Student: The target is a DUF72 domain-containing protein from the TACK group: MLKFKIGTSGYSYFWNEGKPTPLEWYIRQGFNTVEINATFYRFPMRTWIRAWSKTPEYFDFSIKVHRSITHYAMLSEKAFSLWMKFRERFRAIEDKITFWLFQLPPYFKYNRRNEIIVRRFFDELNLGCKAVVEFRDPRWWAHRDAITDIGIVFCSVDAPGLPRDIVVCSDTVYLRIHGKTTWYSYLYSRDELDEIFGRIIRSNAKVVYVYLNNDHGMLPNGRYLMELAGISRGNPSI

The starting minibinder is: RPLTLEELFRRVREQMDDDDDDDDDDDARAALNAVVEAAFEFLEDLRDRNDDAYYAIRRALQRAGQDELLQIFFR

Predicted starting complex, target first:
């Protein structure tokens, strides 16, 4: 049985009506997961943790790791101590966190040295398939086995200038949709989403998480993907 | 005196382009980190004080095809 989860990168946007709260409104649209991106810019506030703890049992989180770990330290030895401090802030809701997203910057180019850094870092963290790494240098795709062989998830993307391969690790696909021809400001057509959905299905993954990061397209494209995946809007009992 | 946002982005681009020689270049890596951090601080402060200007900058980068800067700073 295929597990299919659909959410957006954050939930506080112009398309969110905010009632009774932004998070409650978001969930009522039928989204069954969310990728938290505010945590990339700052460690979480206690009020955020409290709000996230009140979500339904079926609802889970992917947490984008703080930029000090990925952009400043670039998974070096210093990143490990930063990670431990960051992770501790989520202790109260850790059972609701399915993924930790480590997005590296485009200047983190593929080379043998950086491959060793990544493999050592994730071996020490011992997160298994809860760790997701996203690269922004296309050369990493030719070396995806070095990442998937250690049991972590190689983040698939739909984005300008990057390979659009669906990468499966341990039966899991984690896909971020950034916009087909323009980063972020992009509304996908139904045909374009049908094509993406078809590639996901042909990958034979058993666990699929898709996060929309395409601004004004997030809500309408999310609704269509939920329809394709058979996720009911406004009635989670089915 | 504080750098302009244009000058911060120019410095990020220059550091990214200067990556192919010696792997013994800790000074260049430290300089890149410092410029990237300054750019993050500038953008985060701008968003807090003037959200319209922050998004105007993102739109300008999109129109200019500055995909690498968008990828670093804007999601």
């Amino acid at each position: 049985m295929l597990k299919f989860k659909i959410g957006t990168s954050g939930y506080s946007y112009f398309w969110n009506e905010g009632k009774p709260t932004p998070l409650e409104w978001y969930i009522r649209q039928g989204f069954n997961t969310v990728e938290i991106n505010a945590t990339f810019y700052r460690f979480p506030m206690r009020t955020w943790i409290r709000a996230w703890s009140k979500t339904p049992e079926y609802f889970d989180f992917s947490i984008k790791v703080h930029r000090s770990i990925t952009h400043y330290a670039m998974l070096s030895e210093k990143a490990f101590s930063l990670w431990m401090k960051f992770r501790e802030r989520f202790r109260a809701i850790e059972d609701k966190i399915t993924f930790w997203l480590f997005q590296l910057p485009p200047y983190f180019k593929y080379n043998r040295r950086n491959e060793i850094i990544v493999r050592r870092f994730f071996d020490e963290l011992n997160l298994g398939c809860k760790a997701v790494v996203e690269f922004r240098d296309p050369r990493w795709w030719a070396h995806r086995d070095a990442i998937t062989d250690i049991g972590i998830v190689f983040c698939s993307v739909d984005a300008p200038g990057l390979p659009r391969d669906i990468v499966v690790c341990s039966d899991t696909v984690y896909l971020r949709i950034h916009g087909k021809t323009t980063w972020y400001s992009y509304l996908y057509s139904r045909d374009e989403l049908d094509e993406i959905f078809g590639r996901i299905i042909r990958s034979n993954a058993k666990v699929v998480y898709v996060y929309l990061n395409n601004d004004h397209g997030m809500l309408p494209n999310g609704r269509y993907l939920m329809e394709l995946a058979g996720i009911s809007r406004g009635n989670p009992s089915i | 005196r504080p750098l302009t946002l244009e000058e911060l982005f120019r410095r990020v681009r220059e550091q990214m382009d200067d990556d192919d020689d010696d792997d013994d270049d800790d000074d260049a890596r430290a300089a890149l980190n410092a410029v990237v951090e300054a750019a993050f601080e500038f953008l985060e402060d701008l968003r807090d004080r003037n959200d319209d200007a922050y998004y105007a900058i993102r739109r300008a980068l999109q129109r200019a095809g500055q995909d690498e800067l968008l990828q670093i700073f804007f999601r």

How does it sit?

Tutor: All structures and outcomes here are computed predictions, not measurements. Binder helix 2 lays L32 and V36 against target Y107, and F40 against target F40, R67 and H71, while E37 and E44 form salt bridges with target R67. On helix 3, R58 pairs with target D215. Helix 4 rests on target P106, Y107 and W183, and the binder's terminal R75 reaches target Y184, N213 and D215.

Student: Up, down or flat: how does L32V+Q62K+D67V+E68A affect binding?

Tutor: Sharply down, by prediction. Binder L32 touched target Y107, Q62 hydrogen-bonded to target W183 and S185, D67 leaned on that tryptophan, and E68 only grazed the surface. The mutant cannot be placed reliably, so no single swap can be blamed.

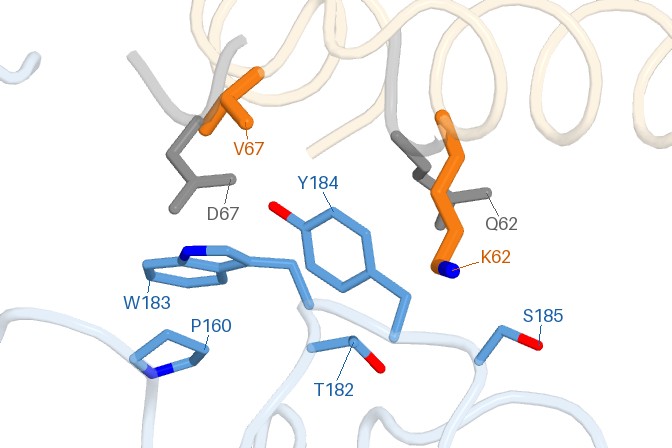
Q62K and D67V near target W183 and S185, with old side chains gray, new ones orange and target residues blue. Throughout, dashed lines are the polar contacts of just the one model drawn; a bond that most other predictions lack is treated as absent in the text.

Student: How does binding shift, if at all, with E44D?

Tutor: It is predicted to shift upward, making this the working design. The shorter acid keeps the salt bridge to target R67 but leaves target Y41. Binder E37 loses its own bridge, and binder F40 gains contact with target Y72. Perhaps aspartate lets helix 2 settle more snugly.

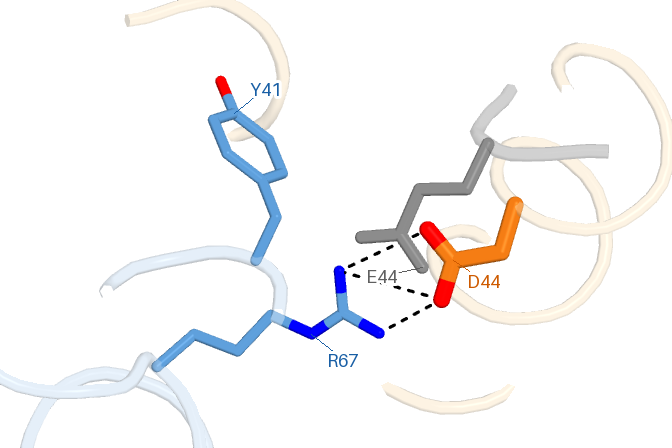
E44D beside target Y41 and R67.

Student: Is F40D+R58L+I72Y favourable?

Tutor: No, it is modelled as strongly unfavourable, with no dependable pose. It puts a charge into binder F40's largely aromatic site, removes the partner of target D215, and adds bulk against target P106 and Y107. Any of these could hurt.

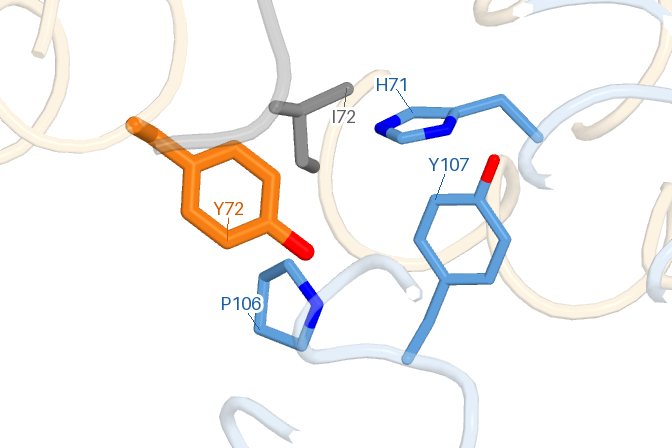
I72Y laid onto the earlier pose, near target H71, P106 and Y107.

Student: Does D23Y+D67Y+R75M strengthen or weaken the complex?

Tutor: It weakens the predicted complex greatly, leaving its arrangement uncertain. Binder D23 had no lasting contact, but D67 lay against target W183, and R75 bonded with target N213 and D215. Methionine cannot replace those polar links, which may contribute.

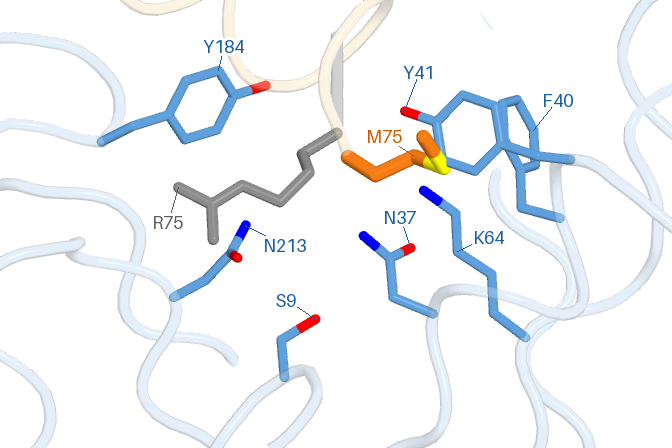
R75M laid onto the earlier pose, near target Y41, K64, Y184 and N213.

Student: With D24Y, is binding increased, decreased or unchanged?

Tutor: Essentially unchanged, as computed, so the swap is dropped. The loop aspartate only brushed target R113; tyrosine rests against it without evident benefit.

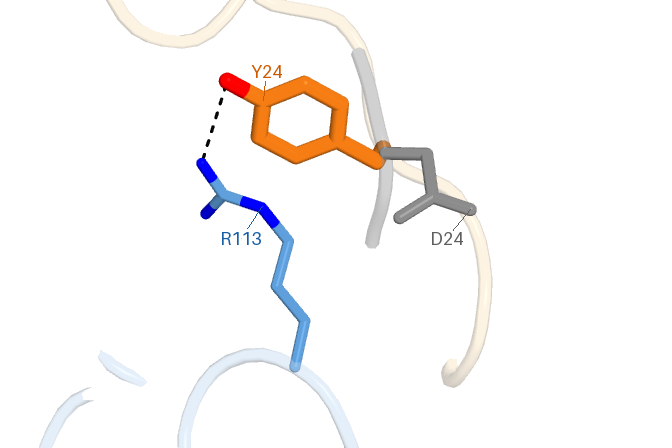
D24Y beside target R113.

Student: Up, down or flat for D23L+R29Y+F40H?

Tutor: Predicted binding goes far down. Binder L23 makes no stable contact. Y29 still touches target M74 but lacks arginine's hydrogen bond to target N114. H40 hydrogen-bonds to target Y72 yet loses target F40 and H71, suggesting that a smaller, more polar ring fills this site poorly, though that swap is not isolated.

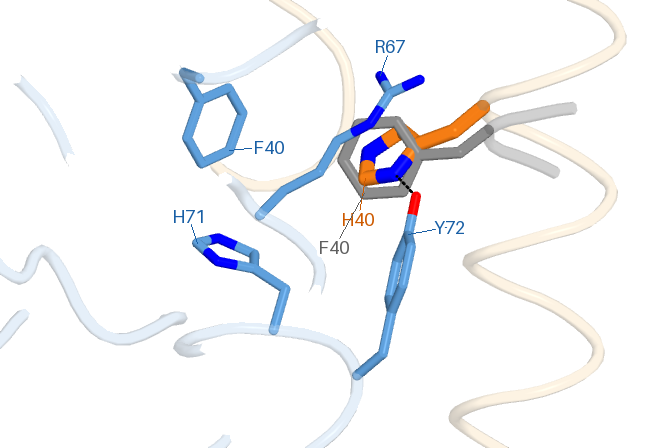
F40H among target F40, R67, H71 and Y72.

Student: Does binding shift with D23L+R58K+R75G?

Tutor: It shifts upward in the prediction, and this becomes the working design. Binder L23 stays free, and K58 preserves the contacts with target Y184 and D215. G75 gives up arginine's links, while its backbone hydrogen bonds move from target Y41 and K64 to R136 and Y184. A tiny final residue may seat more easily.

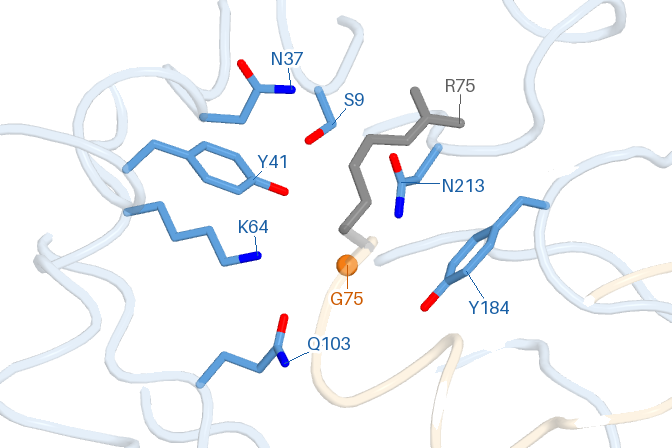
R75G near target Y41, K64, Y184 and N213.

Student: Would D20W+K58W+D67F+L70V be a favourable change?

Tutor: No, it is expected to be very unfavourable, and the binder sits differently. W58 lies by target S12 and N16, F67 trades target W183 for F14, V70 skims target S12, and W20 stays unengaged. Losing the bridge to target D215 while adding large rings may dislodge it.

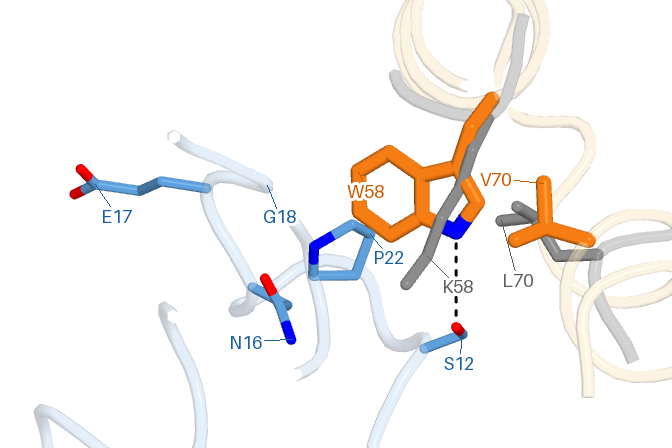
K58W and L70V near target S12, N16 and P22, with the old binder laid onto the new pose.

Student: Does K58R alone strengthen or weaken the complex?

Tutor: Neither, by prediction, so lysine stays. Both bases lie against target Y184 and pair with target D215. That suggests the earlier gain came from R75G or D23L.

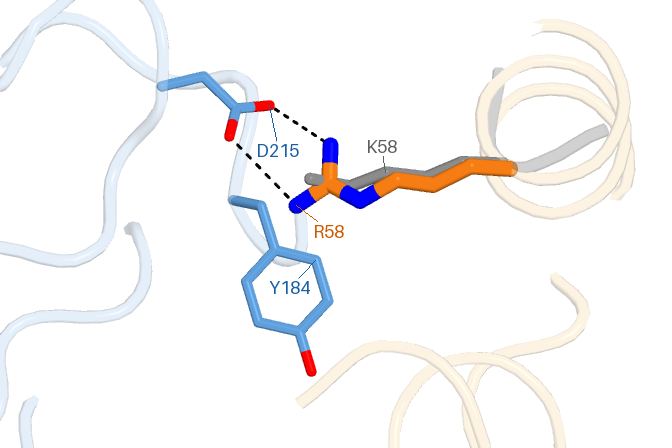
K58R beside target Y184 and D215.

Student: How would you classify D20N+E37L+D67E+I72V?

Tutor: Predicted binding is decreased. Binder N20 stays off the target and the other three keep their partners, so the contacts explain little. Binder N33 does lose its hydrogen bond to target Y72's backbone, and valine may cover target P106 and Y107 less fully.

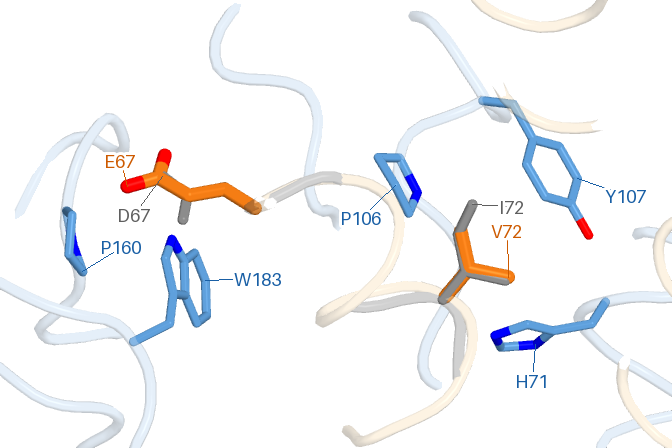
I72V and D67E near target P106, Y107 and W183.

Student: Is Q62R up, down or flat?

Tutor: Flat, as modelled, so glutamine stays. A hydrogen bond to target W183's backbone gives way to contact with target T182 and S185, while binder K58 slips off target Y184. The trade appears even.

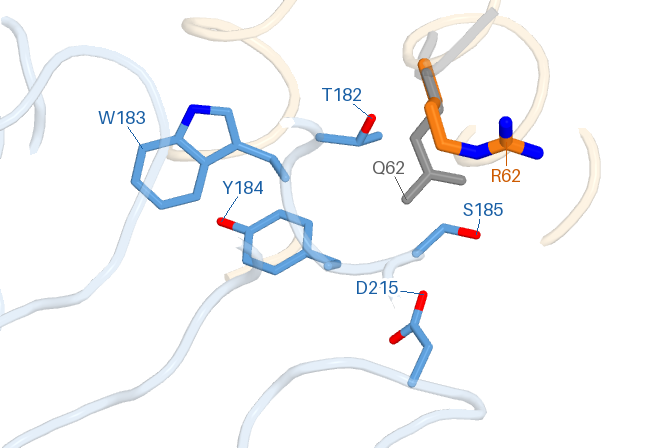
Q62R near target T182, W183 and S185.

Student: Which way, if any, does D44E+E68M+G75I move binding?

Tutor: Steeply downward, by prediction. Binder E44 touches target Y41 instead of bridging to R67, and M68 touches target P106 instead of bridging to K109. I75 lodges against target F40 and K64, redirecting its backbone bonds to target R176 and N213. Both the lost charge pairs and the rearranged tail could matter.

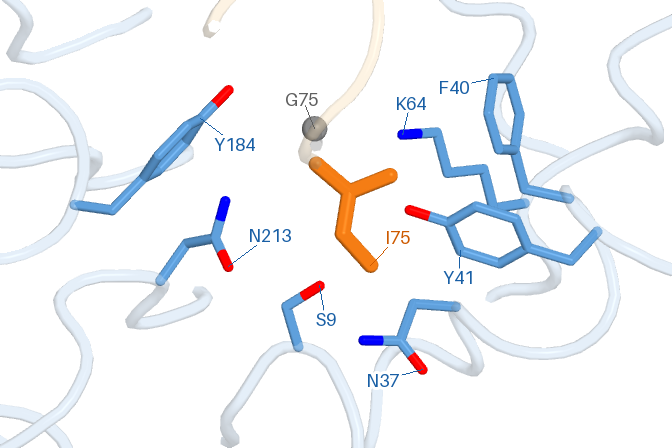
G75I near target F40, K64, Y184 and N213.

Student: Could you say whether D20E+E37Q+L70K is favourable?

Tutor: It is computed to be highly unfavourable. Binder E20 gains a bridge to target R139, and Q37 stays on target Y72. K70 presses against target Y184, which leucine only grazed, while binder K58 loses target Y184 and D215. The new lysine may displace or repel it.

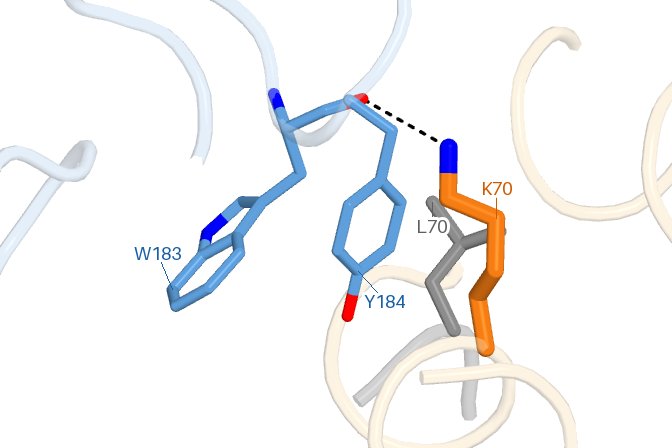
L70K beside target W183 and Y184.

Student: Is the complex stronger or weaker with N33V+E37K+K58R+E68P?

Tutor: Stronger in the prediction, so this becomes the working design. Binder V33 and K37 stay against target Y72, despite losing N33's hydrogen bond, and R58 keeps lysine's partners. P68 gives up the bridge to target K109, while binder M16 gains a backbone bond to that lysine and contact with target P106. Valine and lysine's hydrocarbon stem may suit the tyrosine ring, but no swap can be credited individually.

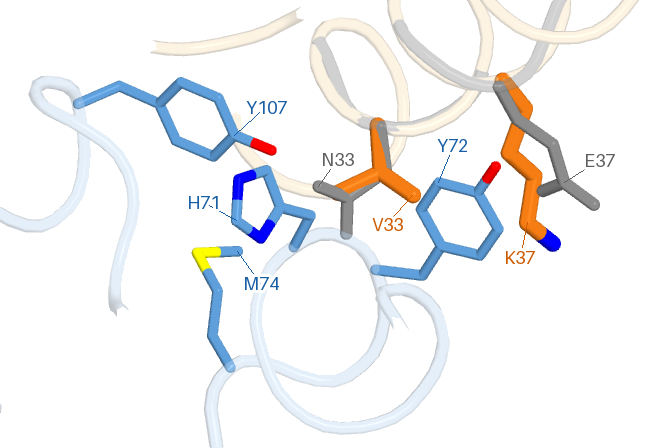
N33V and E37K near target H71, Y72 and M74.

Student: Increased, decreased or unchanged with D20G+E41D+Q62R?

Tutor: Expected binding is about unchanged, and the mutant is not kept. Binder positions 20 and 41 lack persistent contacts before and after, and R62 again exchanges the bond to target W183 for contact with target T182 and S185.

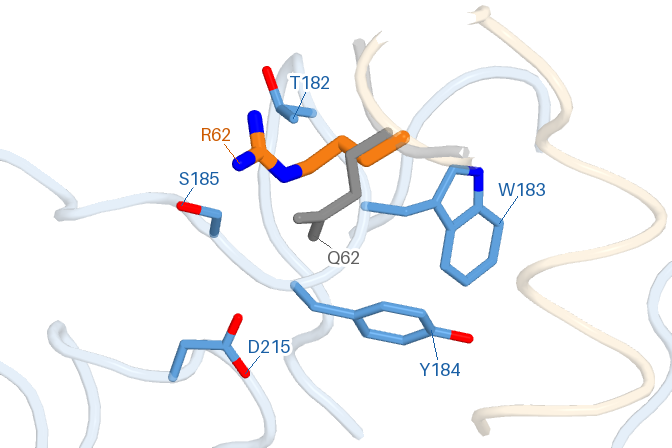
Q62R beside target T182, W183 and S185.

Student: Which design comes out best?

Tutor: The one carrying D23L+N33V+E37K+E44D+E68P+R75G, which has a confidently modelled interface and is predicted to bind far better than the start: RPLTLEELFRRVREQMDDDDDDLDDDDARAALVAVVKAAFEFLDDLRDRNDDAYYAIRRALQRAGQDPLLQIFFG

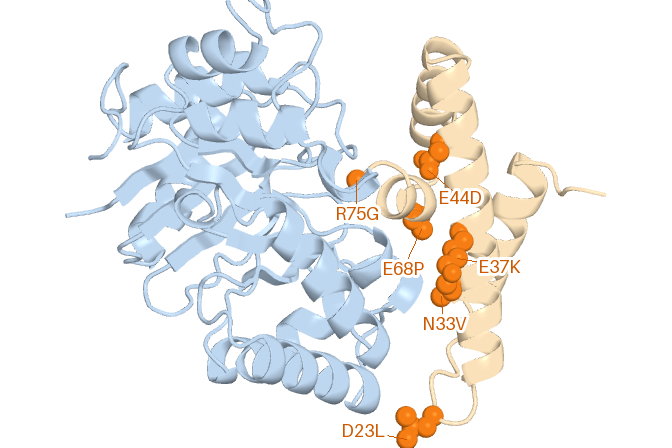
The final complex, with the target pale blue, the binder pale orange and side chains that differ from the start as orange spheres.

Student: What does this target want from a binder?

Tutor: The predictions favour nonpolar cover for its rings: binder F40 against target F40, H71 and Y72, V33 and K37's stem on that same tyrosine, and M16, L32, V36 and I72 around target Y107. They favour a short acid at binder 44 for target R67, and either lysine or arginine at 58 for target D215. Binder D67 and Q71 rest on target W183, and a terminal glycine appears to suit backbone bonding to target R136 and Y184.

They argue against polar replacements at binder 40, losing the positive charge at 58, lysine at 70, and bulky hydrophobic residues at 67 or 75. Those warnings are inferences, since each comes from mutants carrying several swaps.